A protein surface that mixes oily patches with charged side chains poses a chemical problem: a binder must cover the oily parts while compensating every polar group that it takes away from water. Our example was such a site on a putative F-box and FNIP repeat-containing protein from Megavirus. All structures and outcomes here were computed, and none was measured in an assay.

The target's sequence: MNFLDICDDVMINILNLIPDRDKFNLLLTCHRIYDLHNHIWFSDKTYPYVEVSDSKFRFKKIEYIAHTLDIPYGITLLNMEIGQQINYIPPTVKKIHFYLRSSGNKGKSTRFDKLIDYIGGENINIYKNVTHIMFDPRFNRSVKGLIPSGITHLNFGSDFNQSIKNSIPHGVKK

The starting minibinder, 63 residues long: MLFFSSGSGSDSRRFQRFVESLLDFRAASDEFERESAGMSRADKLESYIEMLEERRERKRRER

In silico complex, binder last:
């Protein structure tokens, strides 16, 4: 086994081309590869923030469930409950998944109605770096005038049946 | 499968536990995909969020 004779630059290039699972297995068996952790990216899966937050390794895709107004820097995918108010989204966030909880009270849709106002209404600038939005499959409200112009990918759920005429920015590639 | 043992063993053990934790998450994610294959997309998304919240709470208790 001669992979340990490879120079660091070549090793880094190889490590960044193989699946993350193979990177983990090599890191457990070879001390030298551990010293390269600042140059190795884990990229084939989205990892939850709680699993990676104390790590010195680099992760391309980190997801977070927004429970408070404090969202960590470095999050790339933000899971937000529909109706949740938030005043700041770190510029690293490129994707938002809006979700619904069915275990909540069924009559709570009034908060759901206000979600659209926060996307495109009072503080649209917090979404200026976001390029991808995915709505919960049960989401079915008009988005006219509420989708930020920087969005390139927009996924409505299977229950969505509203008109999107003049509602979708020209850059959307869906 | 041979591990290199080094003179910095305590850092290696912390690192090893971290990597094993990530492998555990990946295994849990694979199991979730298998168990949820017959679910509606809405139920699957809700269950996925619940899995992530449970793992977050477990980590918080371990501190």
């Amino acid at each position: 086994m001669n992979f340990l004779d490879i120079c660091d630059d070549v090793m880094i290039n190889i490590l960044n081309l193989i699946p993350d699972r193979d990177k983990f297995n090599l890191l457990l068996t070879c001390h030298r590869i551990y010293d390269l952790h600042n140059h190795i990216w884990f990229s084939d899966k989205t990892y939850p923030y709680v699993e990676v937050s104390d790590s010195k390794f680099r992760f391309k895709k980190i997801e977070y469930i927004a429970h408070t107004l404090d969202i960590p820097y470095g999050i790339t995918l933000l899971n937000m409950e529909i109706g949740q108010q938030i005043n700041y989204i770190p510029p690293t966030v490129k994707k938002i998944h809006f979700y619904l909880r069915s275990s909540g009270n069924k009559g709570k849709s009034t908060r759901f109605d206000k979600l659209i106002d926060y996307i495109g209404g009072e503080n649209i600038n917090i979404y200026k770096n976001v390029t991808h939005i995915m709505f919960d499959p049960r989401f079915n409200r008009s988005v006219k005038g509420l989708i930020p112009s920087g969005i390139t990918h927009l996924n409505f759920g299977s229950d969505f049946n509203q008109s999107i005429k003049n509602s979708i920015p020209h850059g959307v590639k869906k | 499968m041979l591990f290199f043992s080094s003179g910095s063993g305590s850092d290696s053990r912390r690192f090893q536990r971290f990597v094993e934790s990530l492998l555990d998450f990946r295994a849990a994610s694979d199991e979730f995909e298998r168990e949820s294959a017959g679910m509606s997309r809405a139920d699957k998304l809700e269950s996925y969020i619940e899995m992530l919240e449970e793992r977050r709470e477990r980590k918080r208790r371990e501190r």

The binder's first helix lay over the target's Phe24, Leu28, Tyr47 and Phe57, while its second ran past Glu51, Glu63, Ile65 and Arg101. Each round made substitutions in the best binder so far, the working design, and was compared with it.

## Round 1: Aromatics and a leucine

With F15E, F25K, L45F and Y48K, the predicted grip on the target was far looser, and no reliable pose emerged. The binder's Phe15 had rested on the target's Leu27, Tyr34 and Phe57, its Phe25 on Tyr47 and Pro48, and its Tyr48 against Glu63. Putting charges in place of these rings may have been costly, but no single substitution could be blamed.

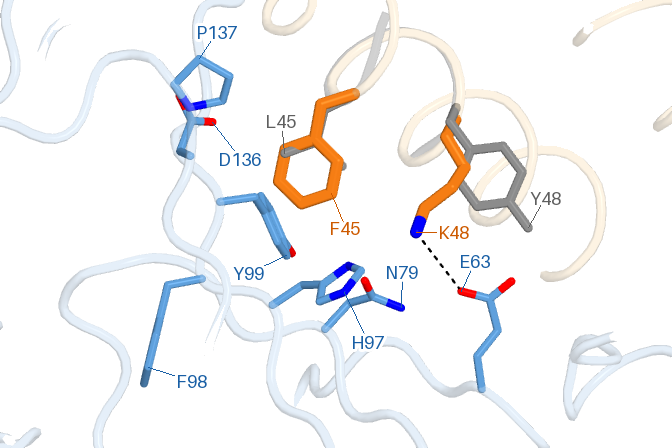
L45F and Y48K near the target's Glu63, Tyr99 and Asp136, with old side chains gray, new ones orange and target residues blue. Throughout, dashed lines are the polar contacts of just the one model drawn; the description keeps to bonds found in a majority of the models.

## Round 2: Small nonpolar side chains

Together, V19L, L23I, A42E and L45Y severely compromised predicted affinity. The binder's Val19 and Leu23 had touched the target's Phe24, its Ala42 had met Pro137, and its Leu45 had met Tyr99. Crowding was a possibility, but the variant had no dependable pose to inspect.

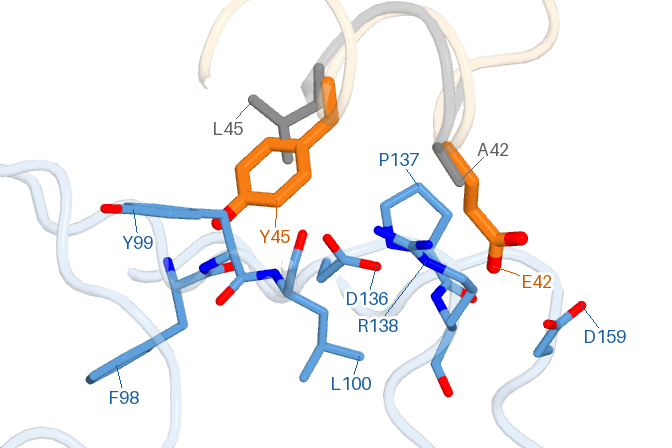
L45Y and A42E, laid onto the earlier pose, near the target's Tyr99, Pro137 and Arg138.

## Round 3: Positions 23 and 48

For L23I with Y48L, the model gave greatly impaired binding, again without a trustworthy pose. Leucine could not make the hydrogen bond from the binder's Tyr48 to the target's Glu63, and isoleucine's branching may have fitted the target's Phe24 poorly. Either could have been responsible.

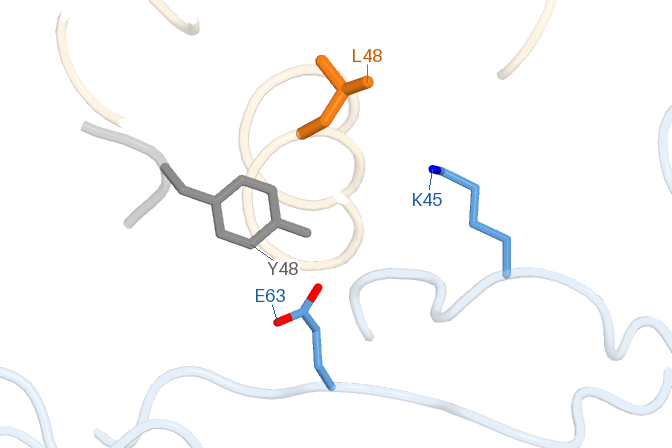
Y48L, laid onto the earlier pose, near the target's Lys45 and Glu63.

## Round 4: Position 18

The F18H variant's predicted grip was tighter. Phenylalanine had simply leaned on the target's Ser55 and Phe57; histidine kept both contacts and added a hydrogen bond to Ser55. The binder's Val19 and Leu22 also reached Phe57. A polar ring apparently suited this border between a hydroxyl and an aromatic, and F18H entered the working design.

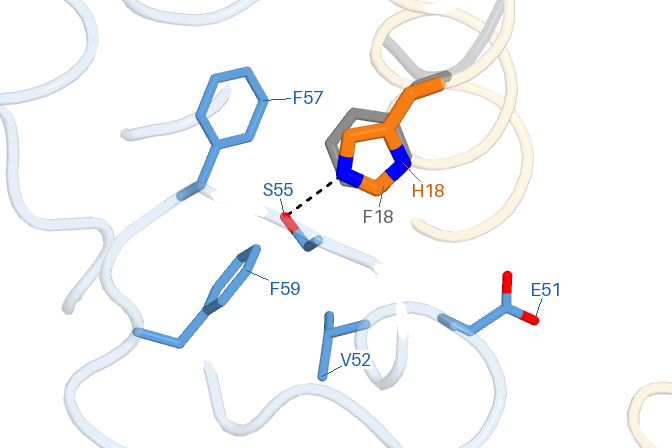
F18H beside the target's Ser55, Phe57 and Phe59.

## Round 5: Along the first helix

The combination of H18F, R26W, A27S and D30E compromised predicted affinity. Reverting position 18 removed the hydrogen bond to the target's Ser55, consistent with the previous round. The binder's Trp26 gained packing on the target's Phe24 but gave up salt bridges to Asp20 and Asp44, while its Glu30 preserved a bridge to Arg21. The individual effects could not be separated.

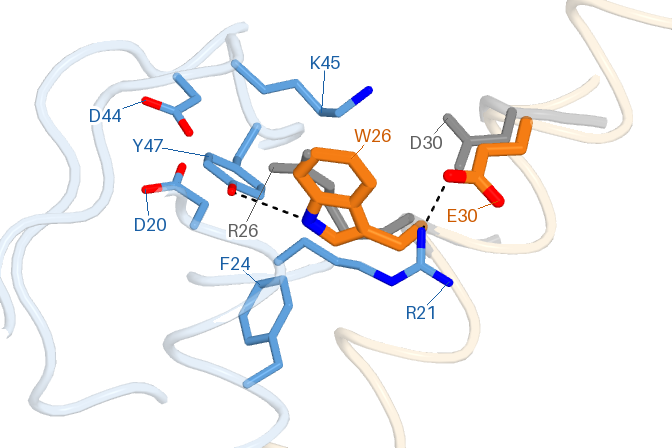
R26W and D30E near the target's Asp20, Arg21, Phe24 and Asp44.

## Round 6: Positions 26 and 45

Modelled binding improved with R26I and L45R. The binder's Arg26, despite its salt bridges, had sat near the like charge of the target's Arg21; isoleucine instead nestled against Asp20, Arg21, Phe24 and Tyr47. At binder position 45, arginine exchanged leucine's contacts with the target's Tyr99 and Asp136 for contacts with His97 and Met134 and a salt bridge to Glu63. The positive charge may have been better placed there, though neither substitution was tested alone. Both were carried forward.

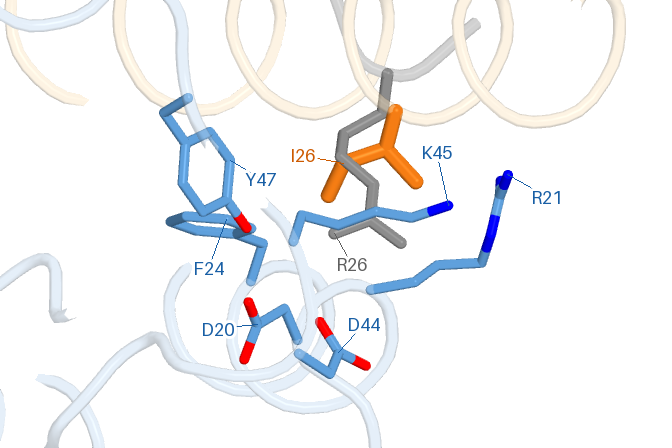
R26I among the target's Asp20, Arg21, Phe24 and Tyr47.

## Round 7: Position 28

With A28Q, the predicted grip was essentially no tighter or looser. Neither alanine nor glutamine made lasting contact with the target, which probably explained the indifference. The working design kept alanine.

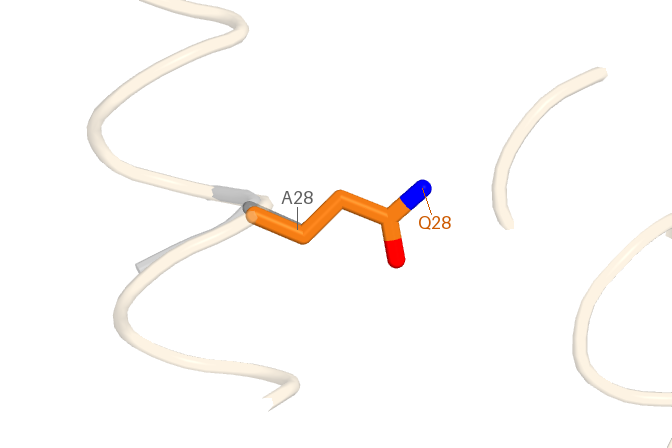
A28Q, with no target residue near enough to be drawn.

## Round 8: Loop and both helices

F4T, S21T, A27S and R55V together sharply compromised predicted affinity, leaving no credible pose. The binder's Ser21 and Ala27 had only grazed the target. More suspect were the loss of its Phe4 ring against the target's Tyr34 and the loss of its Arg55 salt bridge to Glu51.

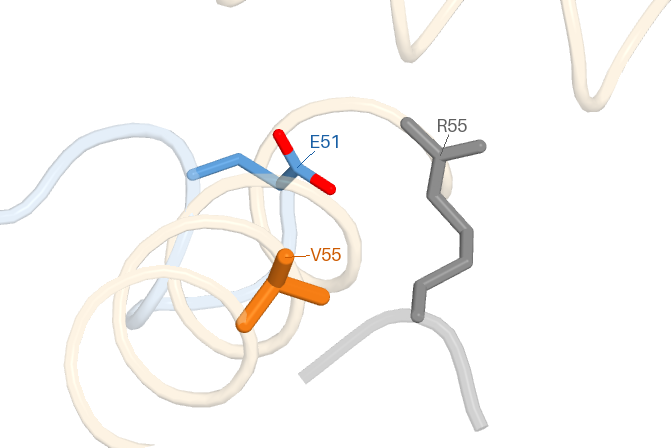
R55V, laid onto the earlier pose, beside the target's Glu51.

## Round 9: Two alanines

The model reported roughly unaltered binding for F15A with L22A. Of the target residues they had covered, binder position 15 retained only Tyr34 and position 22 only Phe24. The binder's His18 also lost its hydrogen bond. Its Phe4 picked up the target's Leu27 and Leu28, perhaps compensating, but the contacts did not really explain this tolerance. Neither alanine was kept.

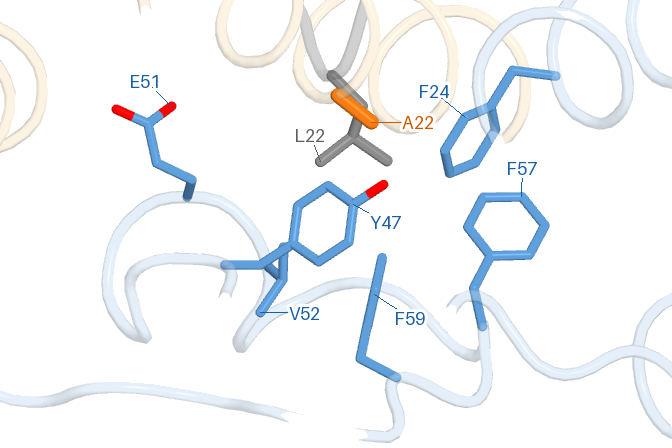
L22A near the target's Phe24, Glu51, Phe57 and Phe59.

## Round 10: Position 55

The R55S variant's predicted grip was far looser. Serine still hydrogen-bonded to the target's Glu51, but the salt bridge was gone, as was the bridge from the binder's Arg45 to the target's Glu63. This lone substitution suggested that Glu51 needed a long, positively charged partner, which also fitted the result of the variant containing R55V.

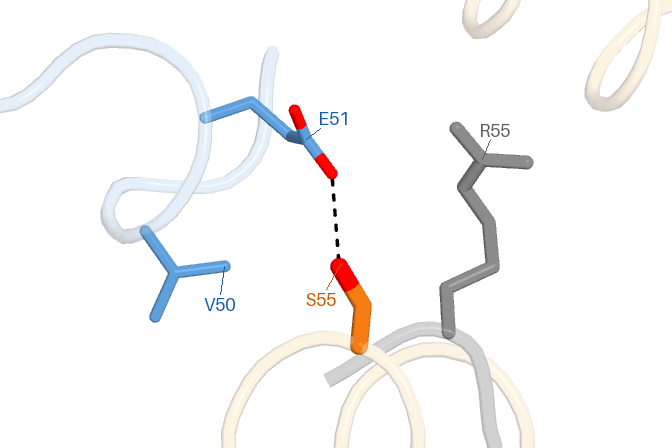
R55S beside the target's Val50 and Glu51.

## Round 11: Across both helices

V19P, I26T, A42E and E53D together greatly compromised predicted affinity, and the pose shifted. The binder's Pro19 and Thr26 both lost the target's Phe24, and proline probably strained the helix. The shorter Asp53 no longer reached the target's Ile65 or His67. A new salt bridge from the binder's Glu42 to the target's Arg138 did not rescue the combination.

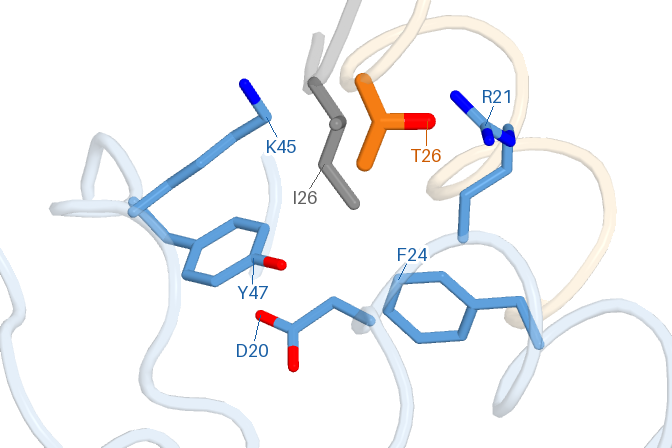
I26T near the target's Arg21, Phe24, Lys45 and Tyr47.

## Round 12: Position 20

For E20R, computed binding was about unaltered. Glutamate had merely brushed the target's Leu28, whereas arginine lay against it. Charge presumably mattered little beside this uncharged neighbor, and the working design stayed as it was.

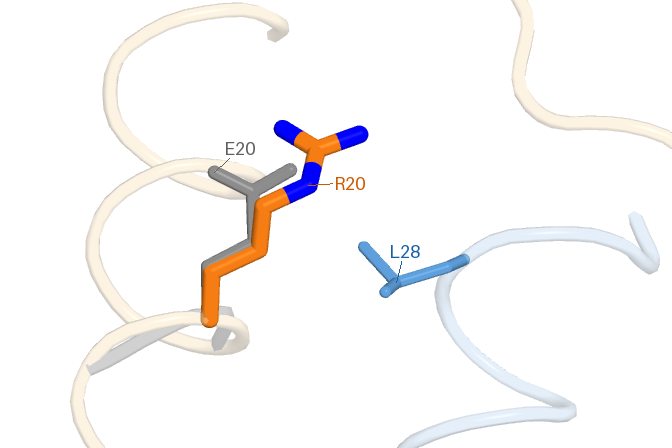
E20R beside the target's Leu28.

## Round 13: Positions 41 and 52

With R41K and L52A, the predicted grip was looser. The binder's Lys41 lost arginine's hydrogen bond to the target's Asn155, and its Ala52 touched Ile65 but no longer Pro48. Salt bridges to the target's Arg21 and Arg138 also disappeared. Thinner nonpolar packing was a plausible cause, though the pair left that open.

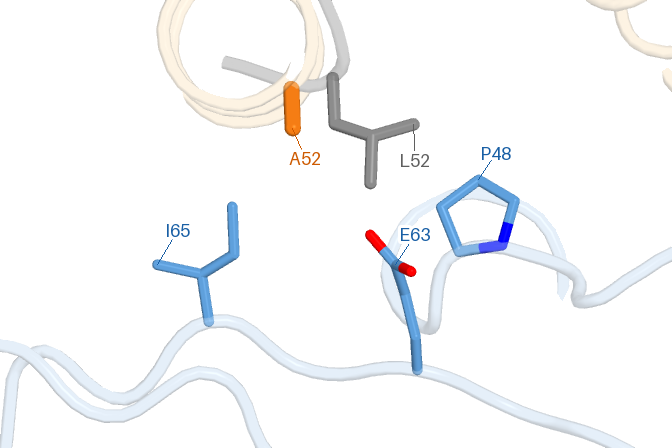
L52A near the target's Pro48, Glu63 and Ile65.

## Round 14: Position 41

The R41A mutation largely spared predicted affinity. Alanine gave up the bond to the target's Asn155 and settled against Pro137, while the binder's Arg45 traded the target's Glu63 for Asn79. Arg41 thus seemed dispensable, pointing toward L52A as the likelier cost in the previous round. R41A was not adopted.

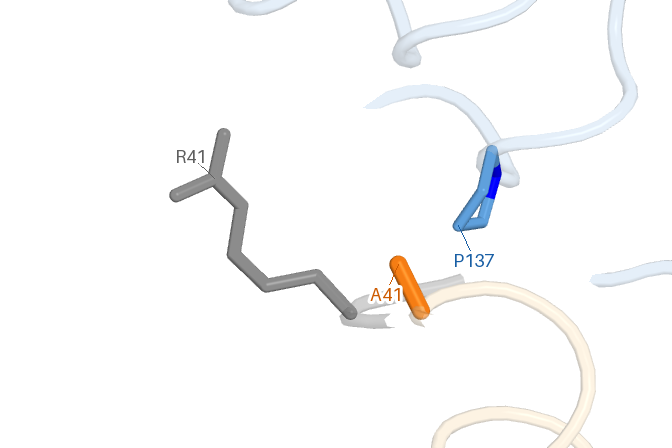
R41A beside the target's Pro137, with the old binder laid onto the new pose.

## Round 15: Position 56

The model gave R56E essentially unaltered binding. Like arginine, glutamate lay against the target's Val50, and it added a hydrogen bond to His67. Elsewhere, the binder's Arg45 again switched from the target's Glu63 to Asn79. Gains and losses may have balanced, and the working design was unchanged.

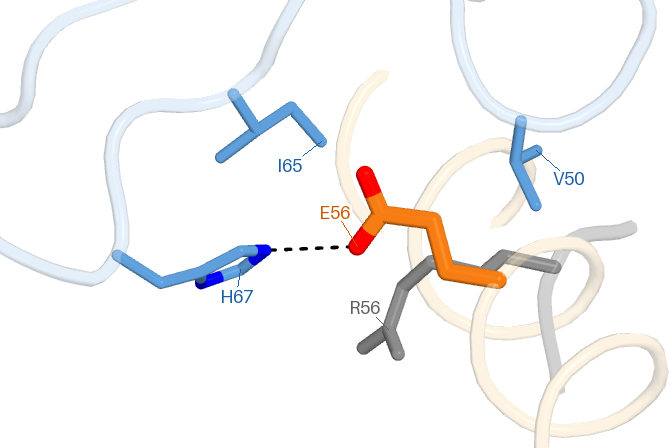
R56E near the target's Val50, Ile65 and His67.

## Round 16: A ring and three second-helix positions

With F25W, E50D, M51F and R56E, the predicted grip was tighter. The binder's Trp25 kept its packing on the target's Tyr47, Pro48 and Glu51 and added a hydrogen bond to the Thr46 backbone, something phenylalanine's ring cannot do. Its Asp50 formed a salt bridge to the target's Arg101, where glutamate had made no stable contact. Phe51, like the methionine before it, stayed clear of the target. Since R56E alone had been neutral, Trp25 and Asp50 were plausible contributors, though neither was isolated. All four joined the working design.

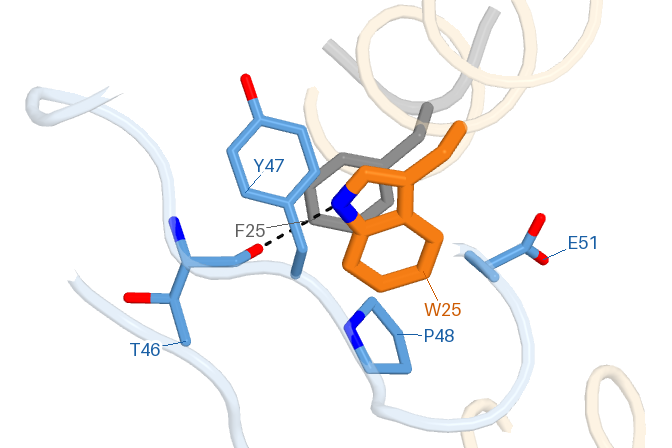
F25W beside the target's Thr46, Tyr47, Pro48 and Glu51.

## Round 17: Positions 3 and 41

F3L with R41G more or less spared predicted affinity. The binder's Phe3 had only skimmed the target's Leu28, and leucine made no lasting contact. Glycine at 41 nearly lost the target's Pro137. Both positions appeared peripheral, and neither substitution was retained.

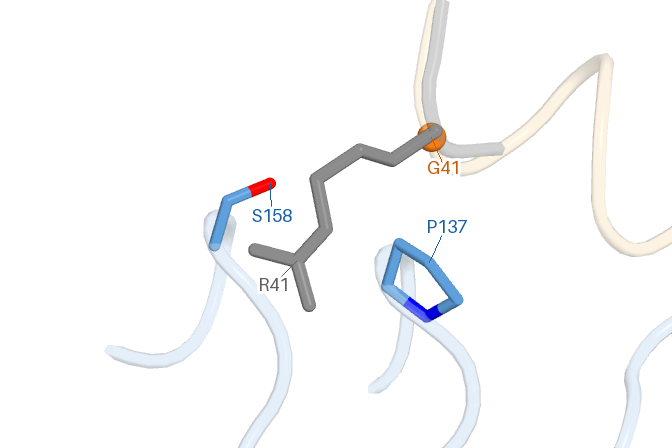
R41G near the target's Pro137 and Ser158.

## Round 18: Positions 26 and 27

Modelled binding was about unaltered by I26L with A27D. The binder's Leu26 covered much the same patch as isoleucine, trading the target's Asp20 for Tyr47. Its Asp27 gained a salt bridge to the target's Arg21, but its Asp30 lost one to Lys45, perhaps an even exchange. The pair was not kept.

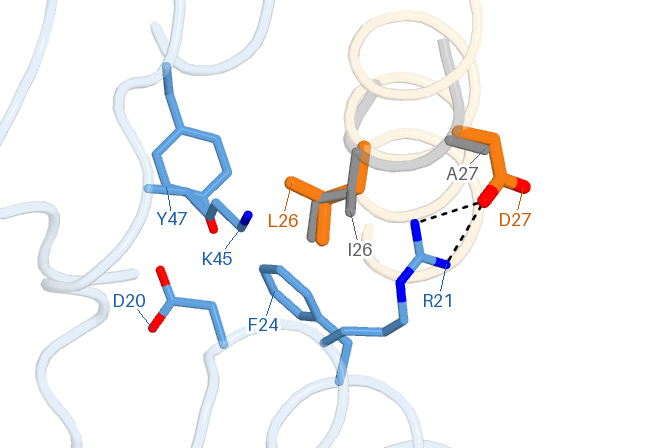
I26L and A27D near the target's Arg21, Phe24, Lys45 and Tyr47.

## The design and its target

The best design was that of round 16, carrying F18H, F25W, R26I, L45R, E50D, M51F and R56E. It had a confidently modelled interface and was predicted to bind far better than the start.

Its sequence: MLFFSSGSGSDSRRFQRHVESLLDWIAASDEFERESAGMSRADKRESYIDFLEEREERKRRER

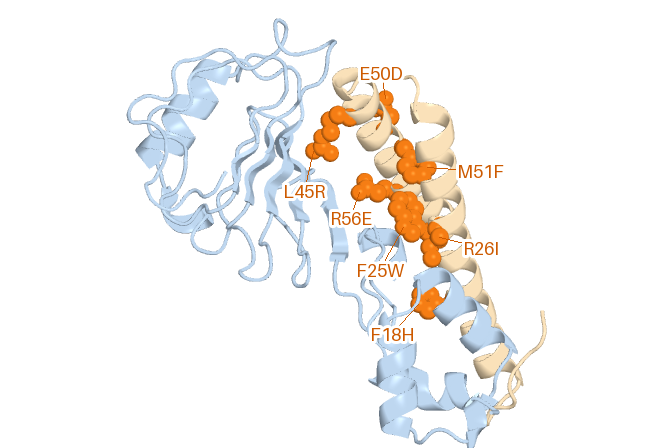
The final complex, with the target pale blue, the binder pale orange and side chains that differ from the start as orange spheres.

On the binder's first helix, the predictions favored rings that could also hydrogen-bond: His18 by the target's Ser55 and, less certainly, Trp25 by the Thr46 backbone. They favored nonpolar cover for the target's Phe24, supplied by Val19, Leu23 and isoleucine or leucine at 26.

On the second helix, the clearest preference was for Arg55 opposite the target's Glu51. Evidence from combined substitutions supported Tyr48 against the target's Glu63, Leu52 against Pro48 and Ile65, Arg45 near Asn79 and His97, and acidic Asp50 and Glu53 by Arg101. Binder positions 3, 20, 28 and 41 were forgiving, and positions 15 and 22 accepted alanine together.

Above all, the predictions argued against a short, neutral residue at 55. More tentatively, they disfavored losing Tyr48, shrinking Leu52, or placing proline at 19, isoleucine at 23 or an aromatic at 45. Extra contacts alone did not ensure better predicted binding, and the favored designs matched each side chain's charge and shape to the patch it faced.